# Designing an antibody Fv against an SF0329 family protein

Our target is an SF0329 family protein from Clostridioides.

Target sequence: MVNKNGFFNEFDFYEAVNICLNISIEDAIKSYNILVKSLVMLDKRLGKRRLKNIYEDIEKENNLVKKFYNIRVESENMILKKNA

Starting Fv: VH: EVQLQESGPSLVKPSQTLSLTCSVTGDSITNYYWSWIRKFPGNKLEYMGYINYDGSTYYHPSLKSRISITRDTSKNQYYLQLNSVTTEDTATYYCARPGGDYWGQGTSVTVSS VL: DIVLTQSPATLSVTPGDSVSLSCRASQSVRSLLHWYQQKSHESPRLLIKYAKILSSGIPSRFSGSGSGTDFTLSINSVETEDFGMYFCQQDYTKSLTFGGGTKLEIK

The two are predicted to dock like this:
């Protein structure tokens, strides 16, 4: 995880995990905490249909959120296209 | 750890622009949304706006015509400009990381002739 | 804008009393409601996040409950350091708002 030269510290990471375990995936997706948003991309409660539906929103997100999203999509063997 | 510190003038004349700086250490301002909040006499808090990790901004509608939030990522600082101030803008101004327990100490600004 | 209405405006209590502070939202904010304490001459301090999650370092006498539009901050056995202002805050919408505050004061 990232905690180097002031990017993210271990304390912020553990707090984000605790938040993700204690709130709904929809509340986590809306959170302004980018660690929470990033971690929820890996949550099994967030299914393939929902992952497709948020694609364009994720394209506008912080690079860390996008990285976690792409890891999840790749692990699920999904093919994504721009919404028409 | 993460620290935020406001700096700027404590006295501004009506019709002038209030300019404040938030200096951030222990975190990169490109990692989060970074906010300006003010506390009026009478203990009321107003969320003024924020700057996103990508540099885009959100402003409270009541301030949208007068407010600007900008940043300098090389200095790890972000800024508040509030144009055309009146005595009603007298408040303590805070910078803060959103959803967070990270606030600056606040800087008291009086708008007076 | 989502209006957060806090009641009562002032709550006068004796140390040792247990109290509840109310925050009502004009529309659902789901669980995206947070509680802050602000003592005189201090910056706000986050007490409760996401309606119910106790922030790190906050004593267990503080707790939060509710979802949707009705939220409660509870303090079990108020201590002298607990007196001050309490604010709820929502970040469900981009137009983040604070409640008007409850002043907790010694009787």
């Amino acid at each position: 995880m990232v905690n180097k030269n002031g990017f993210f510290n271990e304390f912020d990471f553990y707090e984000a995990v605790n938040i993700c375990l204690n709130i709904s995936i929809e509340d986590a997706i809306k959170s302004y905490n980018i660690l929470v948003k990033s971690l929820v991309m890996l949550d099994k409660r967030l299914g393939k249909r929902r992952l497709k539906n948020i694609y364009e929103d994720i394209e506008k997100e912080n690079n860390l959120v996008k990285k976690f999203y792409n890891i999840r999509v790749e692990s699920e063997n999904m093919i994504l296209k721009k919404n028409a | 750890e993460v620290q935020l510190q406001e700096s700027g003038p404590s006295l501004v004349k009506p019709s002038q622009t209030l300019s404040l700086t938030c200096s951030v250490t222990g975190d990169s301002i490109t990692n989060y949304y970074w906010s300006w909040i003010r506390k009026f006499p009478g203990n009321k808090l107003e969320y003024m706006g924020y700057i996103n990790y990508d540099g885009s901004t959100y402003y409270h509608p009541s301030l949208k015509s007068r407010i600007s939030i900008t940043r300098d990522t090389s200095k790890n600082q972000y800024y508040l400009q509030l144009n055309s101030v009146t005595t009603e803008d007298t408040a303590t101004y805070y910078c803060a990381r959103p959803g967070g327990d990270y606030w600056g100490q606040g800087t008291s600004v009086t708008v007076s002739s | 804008d989502i209006v957060l209405t806090q009641s009562p405006a002032t709550l006068s209590v004796t140390p040792g009393d247990s109290v509840s502070l109310s925050c009502r939202a004009s529309q659902s904010v789901r669980s995206l409601l947070h509680w802050y304490q602000q003592k005189s001459h201090e910056s706000p301090r986050l007490l409760i996040k996401y309606a119910k999650i106790l922030s790190s370092g906050i004593p267990s006498r503080f707790s939060g409950s509710g979802s949707g539009t009705d939220f409660t901050l509870s303090i079990n056995s108020v201590e002298t350091e607990d007196f001050g202002m309490y604010f709820c805050q929502q970040d469900y919408t981009k137009s983040l708002t604070f409640g008007g505050g409850t002043k907790l004061e010694i009787k």

All the structures and binding effects we discuss are calculated, and only experiments could confirm them.

## The surface around target K30 and Y32

We begin with H:Y50I/L:L32E/L:S56I/L:D91M. Each chain is numbered sequentially, with H: and L: marking the antibody's heavy and light chains and no prefix on target residues. L:L32 rests against D27 and K30, L:S56 against F11, and L:D91 against Y32, which H:Y50 only grazes.

Predicted binding is weaker, so we keep the starting design. The modelled complex is too uncertain to tell us about new contacts. A glutamate beside the acidic D27 could be repelled, but any of the four changes might be responsible.

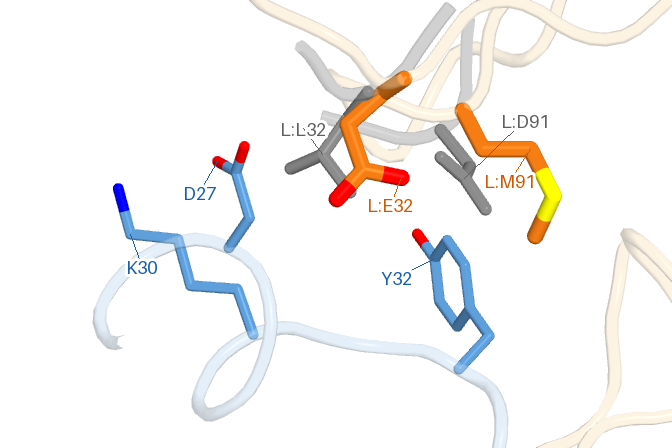
L:L32E and L:D91M are shown with D27, K30 and Y32, with old side chains in gray, new ones in orange and target residues in blue. Only one of the repeated predictions is pictured each time, with dashes for its possible hydrogen bonds; only those that persist from model to model count as bonds in the text.

Next, L:L32F puts an aromatic ring in place of that leucine beside D27 and K30. Predicted binding is about the same, and the change is set aside. The ring keeps both neighbors and adds S31, but L:Y92 stops packing against K30, so gain and loss may cancel.

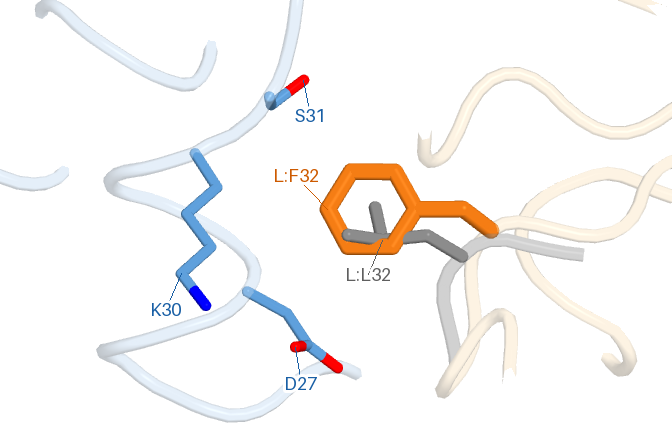
L:L32F is shown with target D27, K30 and S31.

## The margins of CDR-H3 and CDR-H1

H:D101N removes a negative charge from a CDR-H3 residue with no lasting target contact. Predicted binding is essentially unchanged, and we stay with the starting design. The asparagine finds no steady partner either, which suggests the charge matters little in this setting.

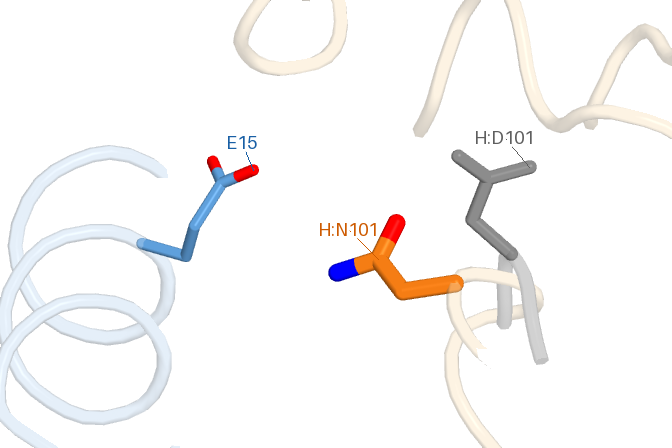
H:D101N is shown with target E15.

In CDR-H1, H:G26A adds a methyl group at another position without a regular contact. This leaves predicted binding much as it was, so we do not adopt it. The alanine just brushes F7, probably too lightly to matter.

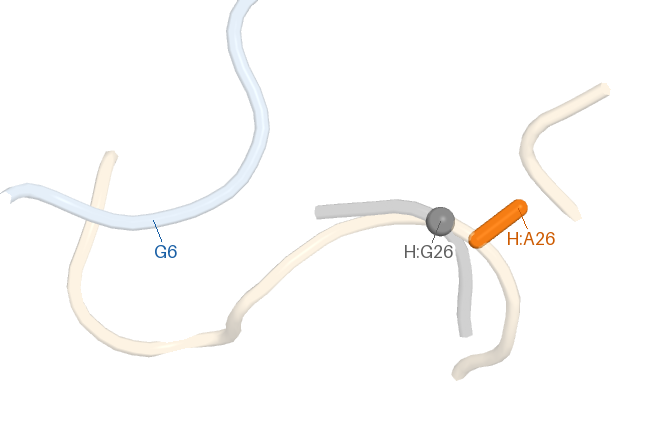
H:G26A is shown with target G6.

## CDR-H2, CDR-H3 and their light-chain neighbors

Now consider H:Y53F/H:D101N/L:L32F/L:L96P. In CDR-H2, H:Y53 lies against E61 and N62, hydrogen bonding to E61 and to the backbone of N62. L:L32 touches D27 and K30, while H:D101 and L:L96 have no steady target partners.

Predicted binding is stronger, and this becomes the best design so far. Without its hydroxyl, H:F53 gives up the hydrogen bonds, but it stays against E61 and N62 and reaches the hydrophobic I34. L:F32 again adds S31, and L:Y92 again leaves K30. L:K49 gains packing against E15, and L:R30 comes near the similarly charged K30. Neither H:N101 nor L:P96 engages the target.

Since two of these changes make no clear difference alone, we might suspect H:Y53F, or a stiffening of CDR-L3 by the proline. Neither is isolated, however, and the changes may work together.

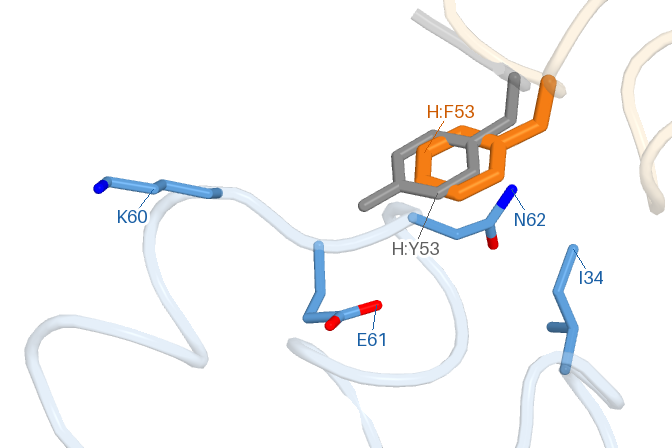
H:Y53F is shown with target I34, K60, E61 and N62.

From this new base, H:F53G removes the ring that meets I34, E61 and N62. The result is weaker predicted binding, and the phenylalanine stays. Glycine barely reaches N62. Elsewhere, H:Y33 picks up I34, H:N52 hydrogen bonds to N62, and the L:K94 backbone bonds to Y32. Apparently these do not make up for the missing ring, and glycine may also loosen the loop.

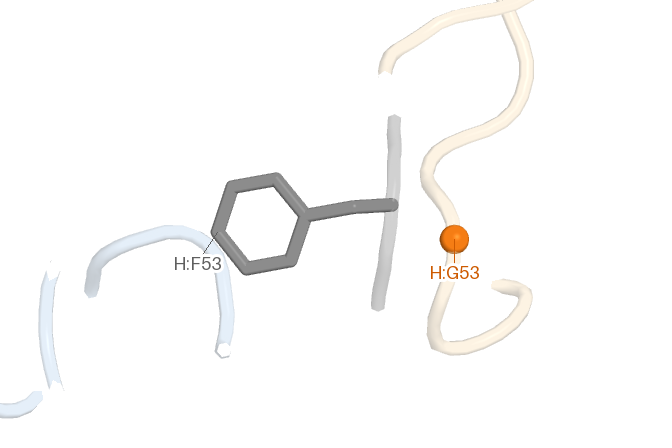
H:F53G is shown with the previous binder laid onto the new pose and no target residue near enough to draw.

H:P98L replaces a CDR-H3 proline that has no consistent contact with the target. Predicted binding strengthens, and we carry the leucine forward. It settles against Y32, plausibly because a longer hydrophobic side chain can reach that aromatic ring.

The surroundings shift too. H:N101 now hydrogen bonds to E15, and L:Y92 returns to K30 with packing and a backbone hydrogen bond. L:R30 is no longer close to K30, while H:F53 loses I34. Some of the benefit may therefore come from the interface resettling once the proline is gone.

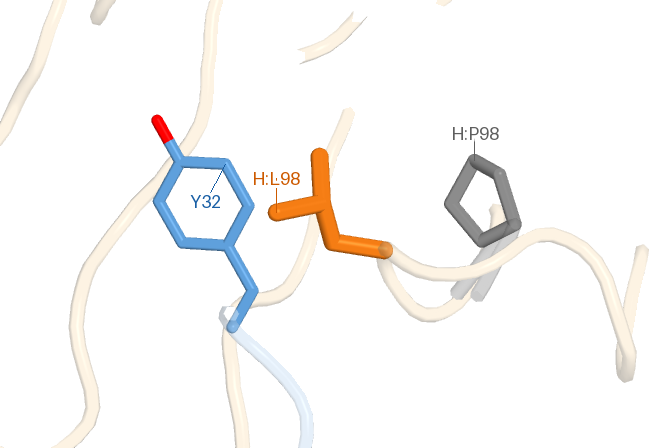
H:P98L is shown with target Y32, with the previous binder laid onto the new pose.

We move to H:F53L/H:Y102I/L:K49Y/L:D91E. At this point H:F53 lies on E61 and N62, H:Y102 hydrogen bonds to D12, and L:D91 touches Y32. The framework residue L:K49 packs against E15 and I19 and forms a salt bridge with E15.

Predicted binding is far weaker, and we keep none of this. L:Y49 preserves the packing but trades the salt bridge for a hydrogen bond, and H:I102 has no hydroxyl to offer D12. H:L53 touches I34 and N62, L:E91 only skims Y32, and L:Y92 lets go of K30. Poorer pairing with the acidic D12 and E15 is a plausible cause, though we cannot divide the loss among the changes.

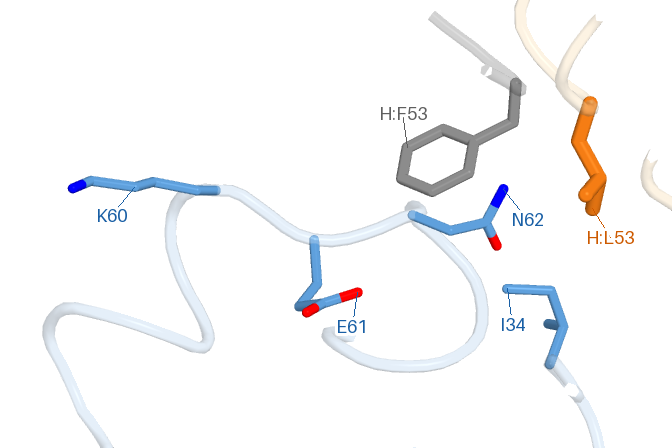
H:F53L is shown with target I34, K60, E61 and N62.

## CDR-L3 and the first two heavy-chain loops

L:Y92 packs against K30 and hydrogen bonds to it through its own backbone. What happens with L:Y92E, which offers that lysine an opposite charge? Predicted binding weakens, so we retain the tyrosine. The glutamate makes no stable target contact, let alone a salt bridge. H:F53 regains I34, but L:R30 is again near K30. It seems the ring's packing is worth more here than a possible charge pair.

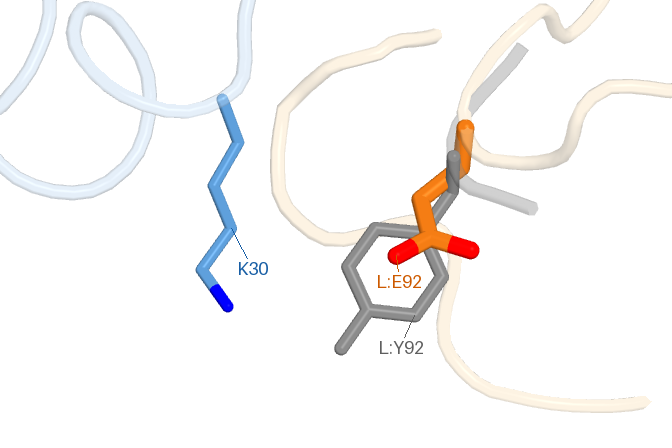
L:Y92E is shown with target K30.

On the heavy chain we have H:D27N/H:N31Q/H:Y32L/H:F53H. Beforehand, H:D27 grazes F7, H:N31 touches F8, H:Y32 covers F8 and I34, and H:F53 meets E61 and N62.

This variant has weaker predicted binding and is dropped. H:N27 hydrogen bonds to the F7 backbone, H:Q31 moves onto F7, H:L32 keeps F8 and I34, and H:H53 touches I34 and N62. H:N101 and L:S56 both gain F11. Yet H:Y102 loses its hydrogen bond to D12, and L:Y92 its bond to K30. Those losses, away from the changed positions, may outweigh the gains.

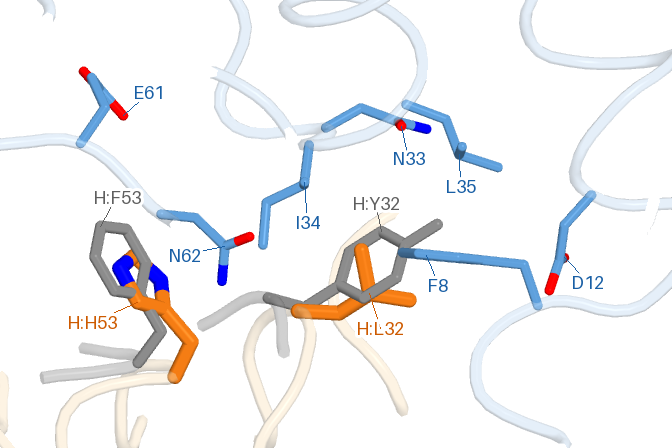
H:F53H and H:Y32L are shown with target F8, D12, N33, I34, L35, E61 and N62.

L:Y92D puts the shorter acid in place of the tyrosine on K30. Predicted binding is much weaker, and the tyrosine stays. Like glutamate, aspartate finds no steady partner, while H:F53 again picks up I34. Both acids point to the value of the tyrosine's packing and backbone bond, although the contacts do not explain why aspartate costs more.

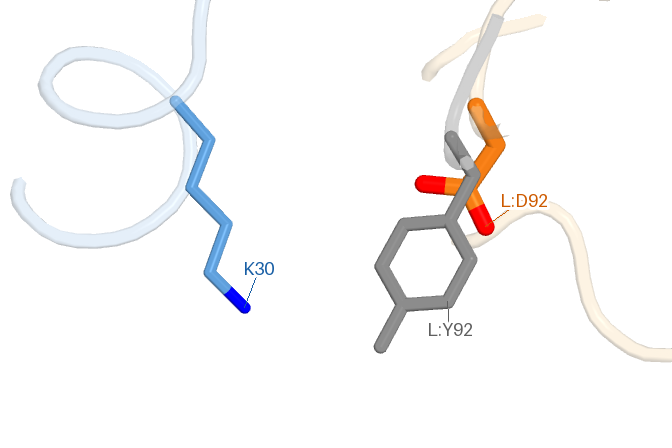
L:Y92D is shown with target K30.

H:N52S shortens a CDR-H2 residue that has no lasting hold on the target. We get stronger predicted binding, making this the best design so far. Serine has no steady contact either, but H:F53 gains packing with I34, H:Y102 with F11, and L:F32 with S31. The effect looks indirect, perhaps because a smaller neighbor lets H:F53 and its loop sit more comfortably.

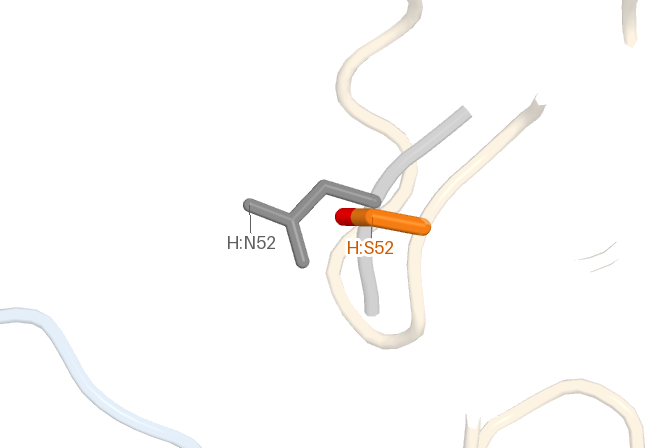
H:N52S is shown with no target residue near enough to draw.

## CDR-L2 and the patch at I19 and I23

Our next variant is H:S28G/H:L98E/H:Y102W/L:Y50H. H:S28 has no regular partner, H:L98 rests on Y32, and H:Y102 touches F11 while bonding to D12. L:Y50 lies across I19 and I23 and hydrogen bonds to S31.

Predicted binding comes out weaker, so the best design so far stands. H:W102 keeps both of the tyrosine's interactions, and H:G28 remains unengaged. H:E98 exchanges Y32 packing for a hydrogen bond to the I34 backbone, while L:H50 keeps the isoleucines but loses S31. The L:S56 backbone gains a bond to E15, but E15 loses its H:N101 bond and L:K49 packing, and the L:Y92 bond to K30 goes too. H:L98E and L:Y50H are reasonable suspects, though neither is tested alone.

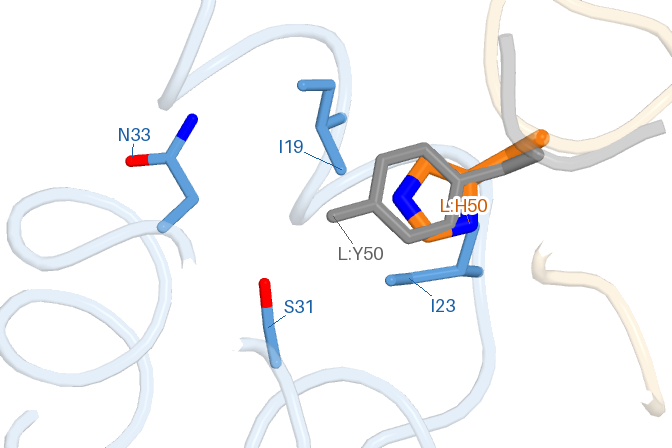
L:Y50H is shown with target I19, I23, S31 and N33.

L:Y50T changes only that tyrosine spanning I19, I23 and S31. Predicted binding is far weaker, and we keep the tyrosine. Threonine holds on to I23 alone. H:Y102 also slips off F11, and L:Y92 loses its bond to K30. The site seems to suit a ring broad enough to cover both isoleucines, with a hydroxyl that reaches S31. Histidine supplies only the covering, and threonine only part of that.

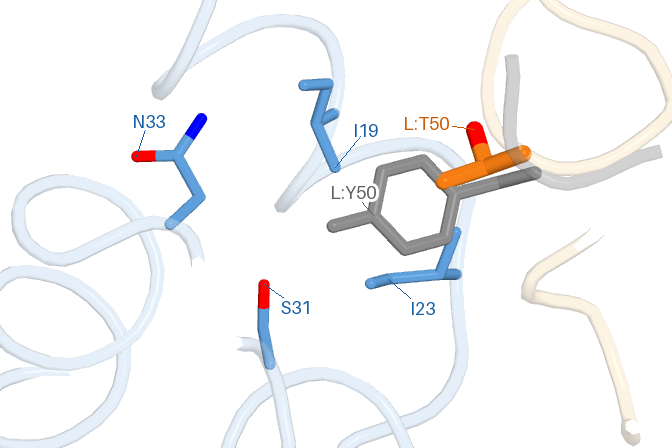
L:Y50T is shown with target I19, I23, S31 and N33.

## The loops around target Y32

H:Y32F/H:Y33N/H:Y50A/H:F53G alters four aromatic residues. H:Y32 sits against F8 and L35, H:Y33 against target Y32, and H:F53 against I34, E61 and N62. H:Y50 lightly touches target Y32.

The prediction is for much weaker binding, and the variant is discarded. H:F32 keeps its neighbors and adds D12, but H:N33 merely brushes Y32 and I34, and H:A50 and H:G53 have no steady contacts. Although L:K94 moves onto Y32, H:L98 leaves it, H:N101 loses its E15 bond, and H:Y102 loses F11. Removing so much aromatic surface probably undermines the packing, consistent with the cost of H:F53G alone.

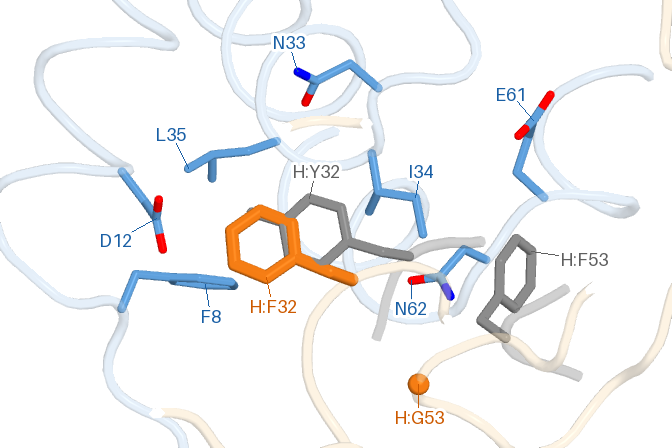
H:Y32F and H:F53G are shown with target F8, D12, N33, I34, L35, E61 and N62.

L:K94P replaces a CDR-L3 lysine that only skims Y32. Here predicted binding is weaker, so the lysine remains. Proline makes a similarly faint contact and L:D91 gains packing with Y32, but L:Y92 loses its backbone bond to K30. Proline's restricted geometry may bend the loop away from that bond.

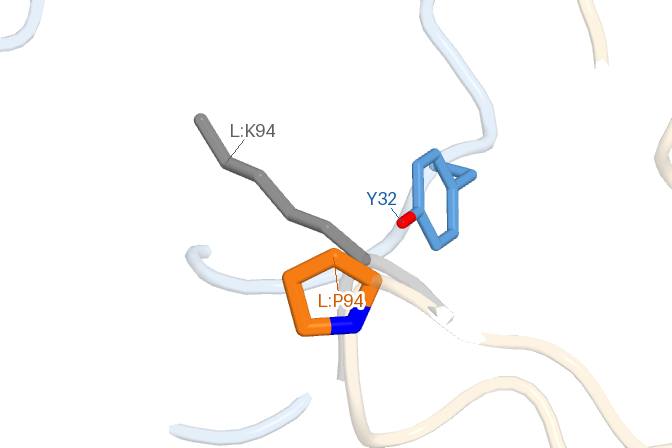
L:K94P is shown with target Y32.

## The interface as a whole

The best design overall carries H:N52S/H:Y53F/H:P98L/H:D101N/L:L32F/L:L96P. Its predicted binding is far stronger than the starting design's, with moderate confidence in the modelled interface.

Final Fv: VH: EVQLQESGPSLVKPSQTLSLTCSVTGDSITNYYWSWIRKFPGNKLEYMGYISFDGSTYYHPSLKSRISITRDTSKNQYYLQLNSVTTEDTATYYCARLGGNYWGQGTSVTVSS VL: DIVLTQSPATLSVTPGDSVSLSCRASQSVRSFLHWYQQKSHESPRLLIKYAKILSSGIPSRFSGSGSGTDFTLSINSVETEDFGMYFCQQDYTKSPTFGGGTKLEIK

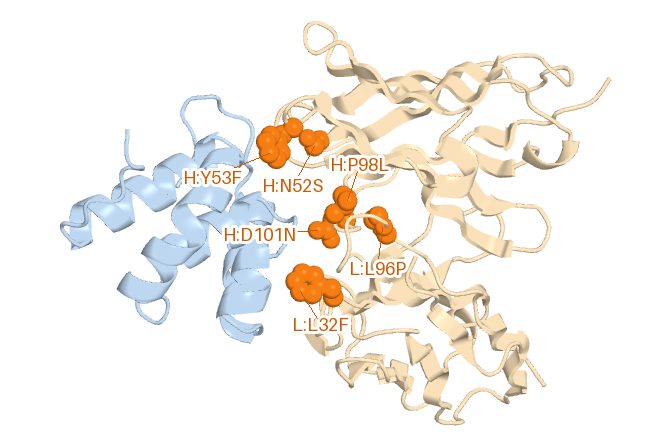
The whole final complex is shown with the target in pale blue, the binder in pale orange and side chains that differ from the start as orange spheres.

So what does this target want? The predictions favor substantial aromatic or hydrophobic side chains at its packing sites: tyrosine at L:50 over I19 and I23 with a bond to S31, tyrosine at L:92 against K30, phenylalanine at H:53 against I34, E61 and N62, and leucine at H:98 on Y32. Single changes support each of these, along with a small serine at H:52 that seems to act indirectly.

With less direct evidence, the predictions favor keeping aromatic residues at H:32 and H:33, facing F8 and Y32, and giving the target's acids positive or hydrogen-bonding partners. These are H:R97 and H:Y102 for D12, L:K49 and H:N101 for E15, and L:R30 and L:S31 for D27.

They argue against small side chains at L:50 or H:53, proline at L:94, and acids at L:92, even with a target lysine next door.